# Substitutions in a minibinder against a bacterial pyrophosphohydrolase

The target is a bacterial pyrophosphohydrolase: MRPLPTQAGLAEIQRYVAEMETERGFADSPVLEQCLKLGEEYGELCKAVRKSSGLPIEAGSTTSDVGDELADLLIYLCAVANRLNIDLDHALRTKERVNETRTWSREPEERTELPGGFTPH

The starting minibinder is: SSSSSDEDRRLLEEVLEELERHRDEIIEELEEVEEAEDEDGDDADEERRELLEFMLDVAEIVIAVYEAVLEKMS

Co-folded model of the target and the binder:
Amino acid sequence: MRPLPTQAGLAEIQRYVAEMETERGFADSPVLEQCLKLGEEYGELCKAVRKSSGLPIEAGSTTSDVGDELADLLIYLCAVANRLNIDLDHALRTKERVNETRTWSREPEERTELPGGFTPH
Amino acid sequence: SSSSSDEDRRLLEEVLEELERHRDEIIEELEEVEEAEDEDGDDADEERRELLEFMLDVAEIVIAVYEAVLEKMS
């Protein structure tokens, strides 16, 4: 299994998840199981978010950082999409095209900032 | 239909209802934050609002995934 590129796009990430599932023997599991995992990780994300901000959480909860829970959500989101044969990159681009037609009340300008930005050495 | 597929659909619908209840609880928390902003602090209430809005956005995504799966199963 090749490593994930350092600047993988959404399509590459989705393909990486499909390869990971195949290599680890999980590709044949039902979409139901992936949906249930997605819902579970959503709950874990909410716990992590509340803890990171000092908001109340239930006693006895194990906490992980928000980034870990977001990565888990992304993995299970991809796993569901793969089983449904949904191309997430295409779906996102289509959704953004619709949103642009609804939000022309100000100058049309997409968020083009790159998180983290490149800093050449 | 009369298979385990109907049981799977029902389970997903039950979890979807739980997710929708959790979404509604977040909305109620947001309403409480809006009311408190008139009485107490500014920055703490704003941070709380932003976190609740983030959790609400994620809840809507998860709900949408469940709805998409249920649609494919119908």

All structures and binding effects here are inferred by computation, not observed in experiments.

## Round 1: Leu51→Ile

Leu51→Ile makes predicted binding about the same as that of the starting design, which remains the reference, our best design so far. On binder helix 2, leucine rests against target Val49 and Ser53. Isoleucine keeps only Ser53, and binder Phe54 also loses Val49, apparently at little cost.

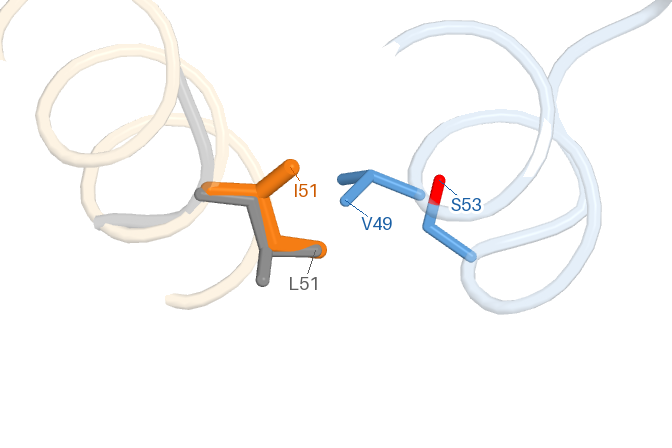
Leu51→Ile near target Val49 and Ser53, with the old binder overlaid on the new pose, the old side chain gray, the new orange and target residues blue. Dashes in these pictures mark polar contacts in a single prediction; some don't hold up in repeat predictions, and the text doesn't count them.

## Round 2: Met55→Asp

The predicted interface with Met55→Asp is far worse than that of the reference. Methionine reaches from helix 2 to target Cys46, Val49 and Arg50, whereas the variant cannot be placed reliably. A short, charged aspartate probably cannot cover this largely nonpolar patch.

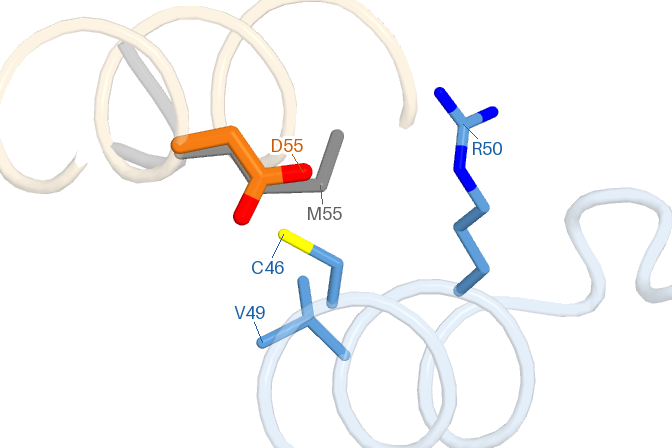
Met55→Asp overlaid on the earlier pose, with target Cys46, Val49 and Arg50.

## Round 3: Glu29→Asp

Glu29→Asp modifies binder helix 1, and predicted affinity falls. Glutamate forms a salt bridge with target Arg50, while aspartate holds no stable contact, and binder Met55 loses Arg50 too. The charge is unchanged, so the likely problem is reach.

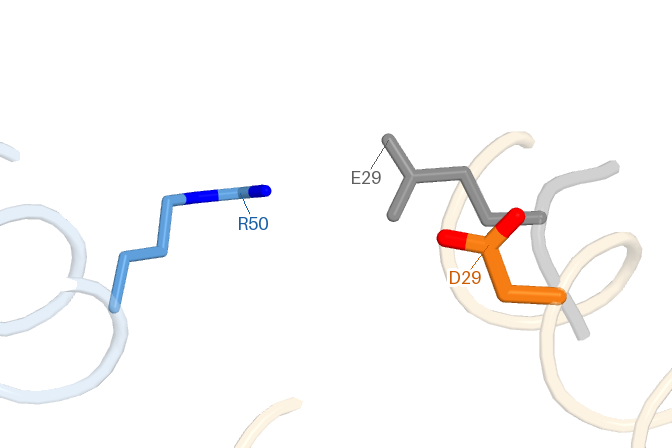
Glu29→Asp beside target Arg50.

## Round 4: Val69→Tyr

When Val69→Tyr enters the reference, predicted binding is weakened. Late in helix 2, valine meets target Val31 and Cys35. Tyrosine adds target Leu32 and Leu84, and binder Lys72 gains a hydrogen bond to the Leu84 backbone. These gains do not explain the decline, but they show that more contact need not mean a better design.

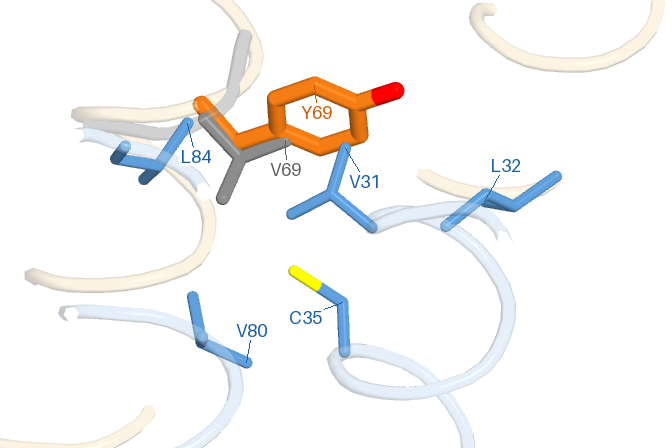
Val69→Tyr among target Val31, Leu32, Cys35, Val80 and Leu84.

## Round 5: Leu19→Trp

Leu19→Trp makes predicted binding much weaker. Leucine on helix 1 lies against target Tyr42, but with tryptophan no dependable binding arrangement emerges. The bulky indole may not fit beside the tyrosine ring.

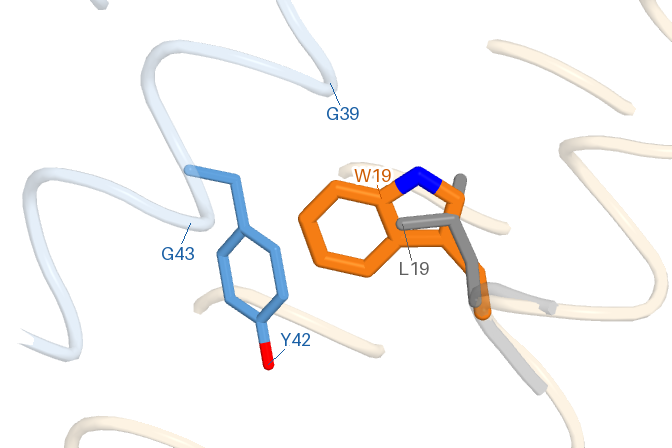
Leu19→Trp overlaid on the earlier pose, with target Gly39, Tyr42 and Gly43.

## Round 6: Leu11→Ile

The modelled interface with Leu11→Ile is better than that of the reference. This helix 1 side chain switches partners from target Leu36 to Leu32, which binder Asp8 and Leu12 also touch. Branching closer to the backbone may suit that cluster. The substitution is carried forward into the new reference.

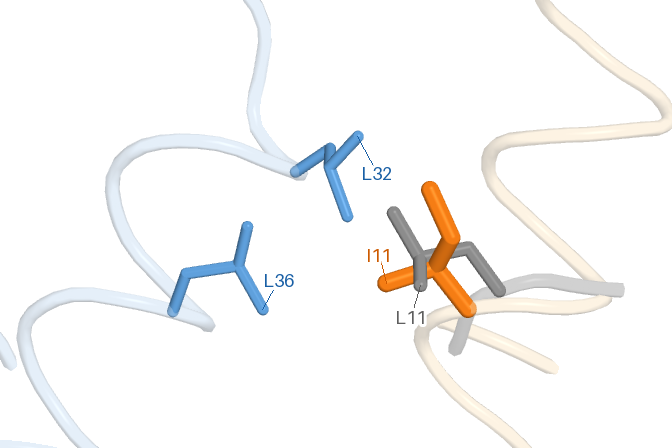
Leu11→Ile with target Leu32 and Leu36.

## Round 7: Val62→Phe

With Val62→Phe in the binder, expected affinity falls sharply. Valine on helix 2 sits against target Leu38 and Tyr42. Phenylalanine also reaches target Leu73, and binder Tyr66 gains a hydrogen bond to the backbone of target Gly39. However, binder Phe54 loses target Leu45 and Leu70, and binder Val58 loses Leu45. The ring may wedge the neighbouring surfaces apart.

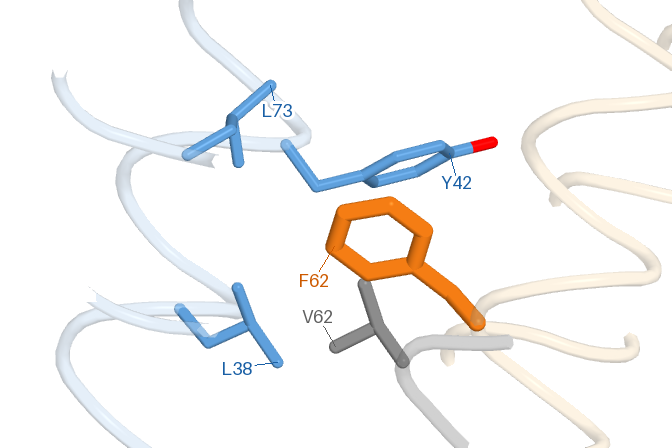
Val62→Phe with target Leu38, Tyr42 and Leu73.

## Round 8: Leu12→Trp

When Leu12→Trp is introduced, predicted binding is greatly weakened. Leucine on helix 1 nestles against target Leu32 and Cys35, while the variant's position on the target is uncertain. Both side chains are hydrophobic, so size and shape are the likelier difficulty.

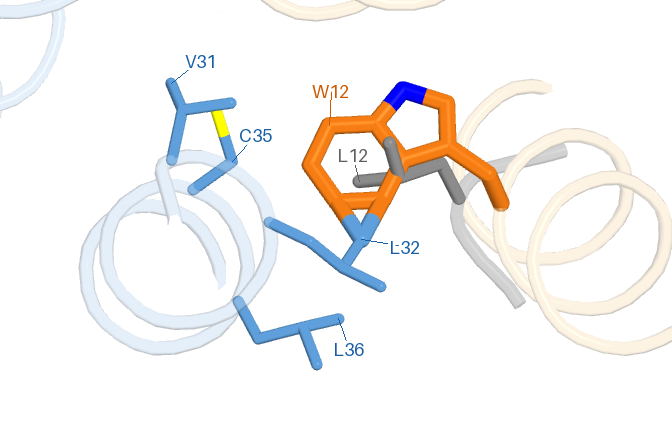
Leu12→Trp with target Val31, Leu32, Cys35 and Leu36.

## Round 9: Ala59→Glu

Ala59→Glu makes computed binding weaker. Alanine on helix 2 touches target Tyr42. Glutamate keeps that contact, and both it and the backbone of binder Met55 form hydrogen bonds with the tyrosine. Meanwhile, binder Ile11 loses target Leu32, and binder Phe54 loses target Leu45. The new bonds may not repay the lost packing and the cost of partly burying a charge.

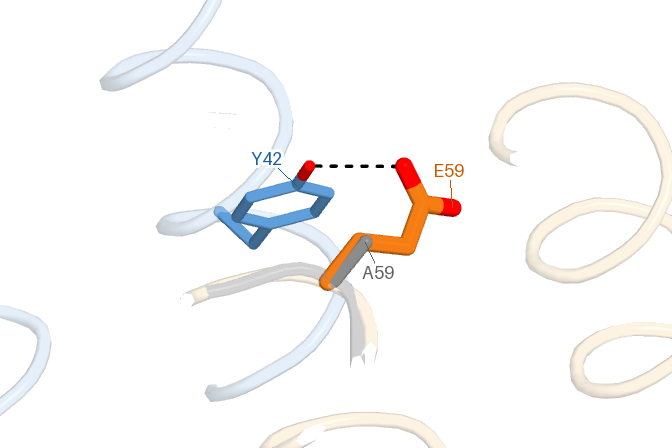
Ala59→Glu beside target Tyr42, with the old binder overlaid on the new pose.

## Round 10: Val65→Ala

The predicted interface with Val65→Ala is about equal to that of the reference, so valine stays. From helix 2, valine contacts target Leu38 and Val80, whereas alanine only grazes these and Leu77. Binder Ile61 now settles against target Leu77, which may compensate.

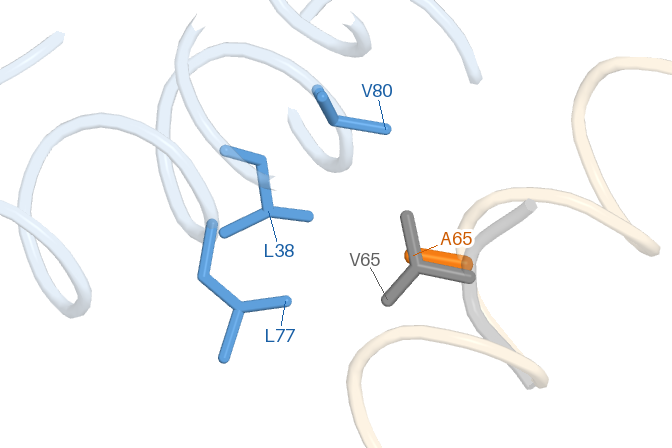
Val65→Ala with target Leu38, Leu77 and Val80.

## Round 11: Ala59→Arg

Ala59→Arg alters the binder, and its predicted affinity drops. Arginine retains alanine's contact with target Tyr42, and the backbone of binder Met55 again gains a hydrogen bond to that residue. Since both charges fare worse, this position probably prefers something small and neutral.

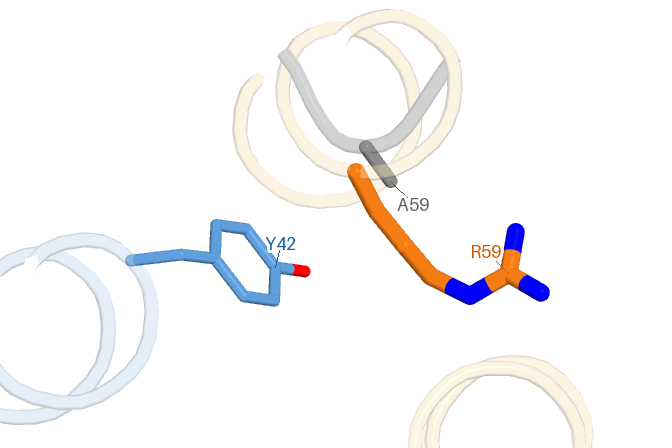
Ala59→Arg beside target Tyr42.

## Round 12: Val15→Ile

When Val15→Ile is placed in the reference, modelled binding is weakened. Valine on helix 1 only brushes target Leu36, while isoleucine makes full contact with it. That change alone does not account for the result.

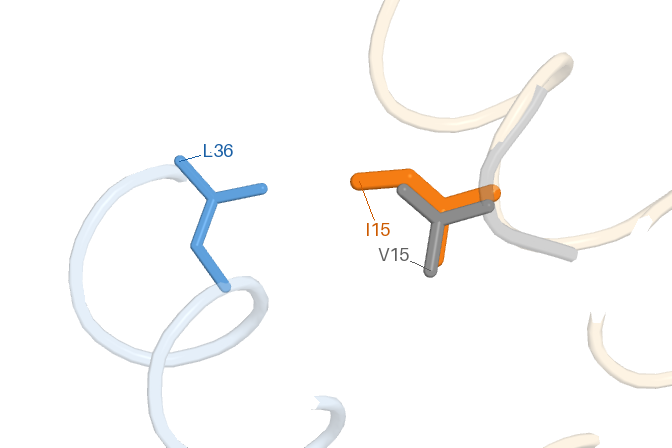
Val15→Ile beside target Leu36.

## Round 13: Asp8→Leu

Asp8→Leu makes predicted binding far weaker. Either residue, early in helix 1, touches target Leu32. Binder Arg48, Tyr66 and Met73 gain contacts with target Leu55, Gly39 and Leu32, respectively, but binder Ile11 loses Leu32. Leucine may crowd out Ile11, although the contacts leave the size of the decline unexplained.

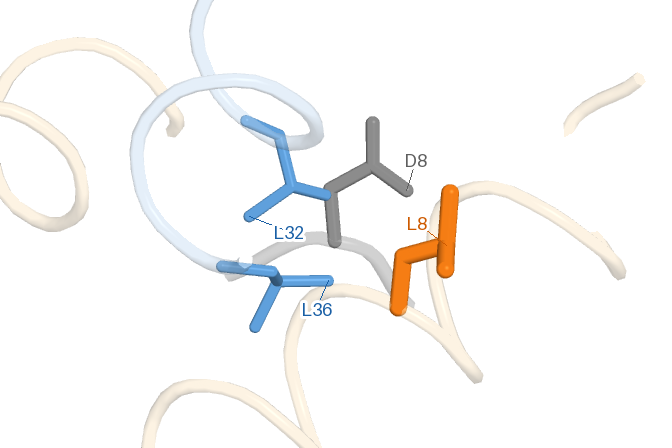
Asp8→Leu with target Leu32 and Leu36.

## Round 14: Leu51→Ala

The computed interface with Leu51→Ala is better than that of the reference. Leucine leans on target Val49 and Ser53, which alanine scarcely reaches. Together with the neutral isoleucine result, this suggests that bulk is dispensable here, though the contacts do not show why removing it helps. Ala51 joins Ile11 in the reference.

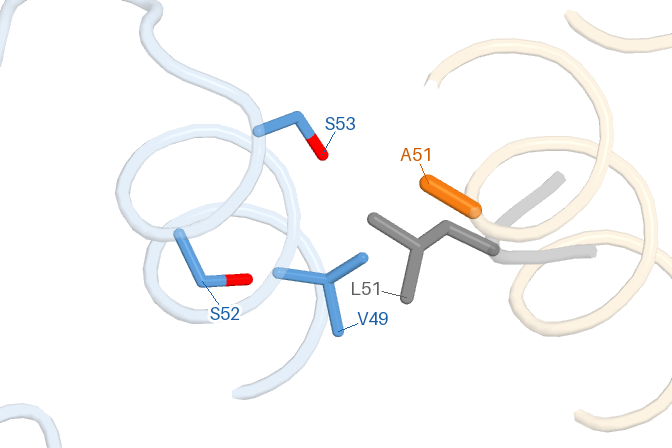
Leu51→Ala with target Val49, Ser52 and Ser53.

## Round 15: Phe54→Leu

With Phe54→Leu in helix 2, predicted affinity holds steady. Phenylalanine spans target Leu45, Val49 and Leu70, while leucine merely skims Val49. The binder also shifts on the target, perhaps offsetting the loss. The reference keeps phenylalanine.

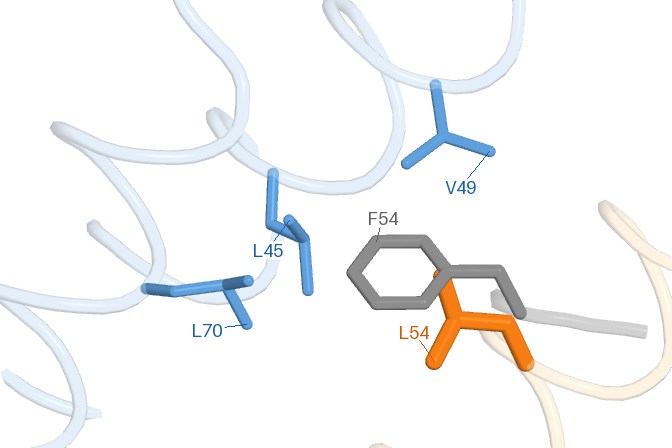
Phe54→Leu with target Leu45, Val49 and Leu70.

## Round 16: Tyr66→Ile

When Tyr66→Ile is introduced, expected binding is essentially unchanged, and tyrosine is retained. On helix 2, it contacts target Cys35 and hydrogen-bonds to its backbone, whereas isoleucine finds no lasting partner. Binder His22 also loses its contact with target Cys46 and its hydrogen bond to target Tyr42. A new bond between Tyr42 and the backbone of binder Met55 may partly compensate.

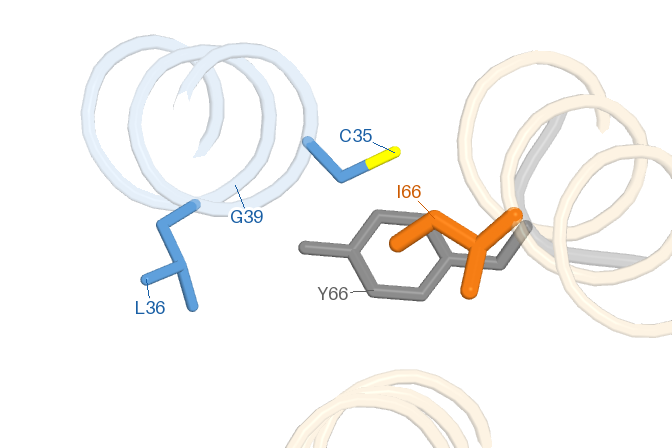
Tyr66→Ile with target Cys35, Leu36 and Gly39.

## Round 17: Met55→Glu

Met55→Glu makes predicted binding weaker. Glutamate preserves the contacts with target Cys46, Val49 and Arg50, adds a salt bridge to Arg50, and hydrogen-bonds through its backbone to target Tyr42. Binder His22, however, loses Cys46. Greater length may explain why the penalty is milder than with aspartate, but this patch seems to prefer an uncharged side chain.

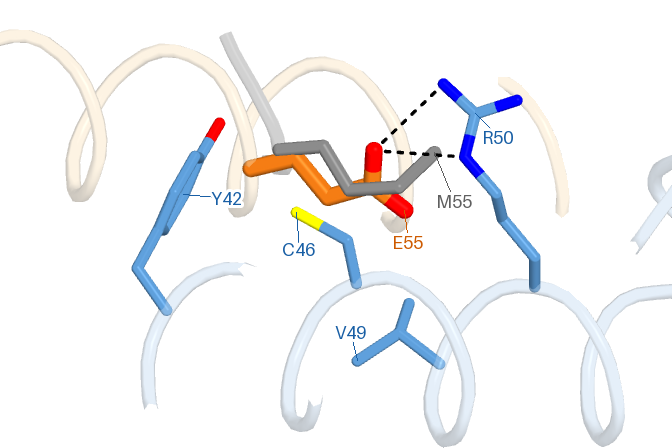
Met55→Glu with target Tyr42, Cys46, Val49 and Arg50.

## Round 18: Ile26→Pro

The predicted interface with Ile26→Pro is worse than that of the reference. Isoleucine lies just within reach of target Tyr42, and proline only brushes target Arg50. The larger change is nearby, where binder Leu19 and His22 both lose Tyr42, including the histidine's hydrogen bond, although the backbone of binder Met55 gains one. Proline lacks the amide hydrogen that helices rely on and probably distorts helix 1.

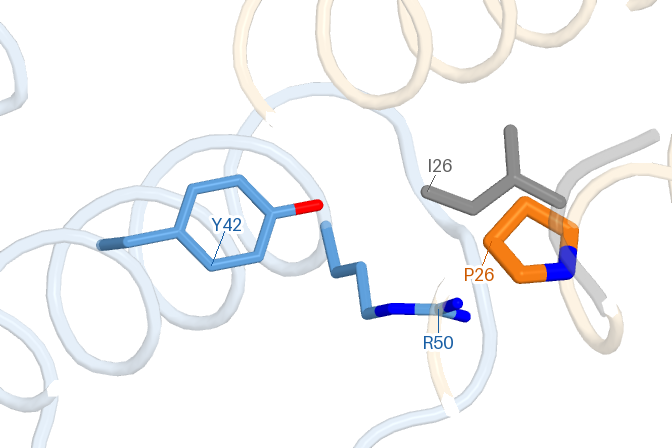
Ile26→Pro with target Tyr42 and Arg50.

## The final design: Leu11→Ile + Leu51→Ala

The best design carries Leu11→Ile + Leu51→Ala. It is predicted to bind far better than the starting design, and its interface is modelled with confidence.

Its sequence is: SSSSSDEDRRILEEVLEELERHRDEIIEELEEVEEAEDEDGDDADEERREALEFMLDVAEIVIAVYEAVLEKMS

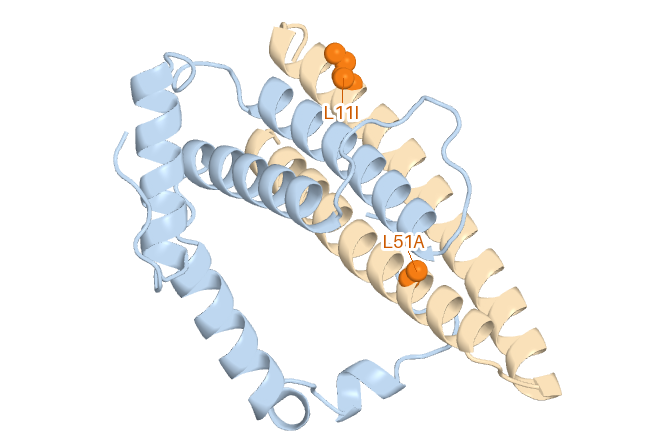
The whole final complex, with the target pale blue, the binder pale orange and the side chains from Leu11→Ile + Leu51→Ala as orange spheres.

## What this target wants from a binder

The predictions favor two helices presenting mostly nonpolar side chains of modest size. Binder Leu19, His22, Val58, Ala59 and Val62 surround target Tyr42, with the histidine supplying a hydrogen bond. Binder Asp8, Ile11, Leu12 and Val69 cover the patch formed by target Val31, Leu32 and Cys35. Around target Arg50, the preferred binder residues are a long, uncharged Met55 and a Glu29 with enough reach for a salt bridge. Alanine is favored at binder position 51, while positions 54, 65 and 66 each tolerate the smaller nonpolar residue tried.

The predictions disfavor large aromatics at binder positions 12, 19, 62 and 69, acids at 55, and long charged residues at 59. They also argue against leucine at 8, isoleucine at 15 and proline at 26. Several variants add contacts or hydrogen bonds yet lose predicted affinity, so judge each new interaction by what happens to the whole interface.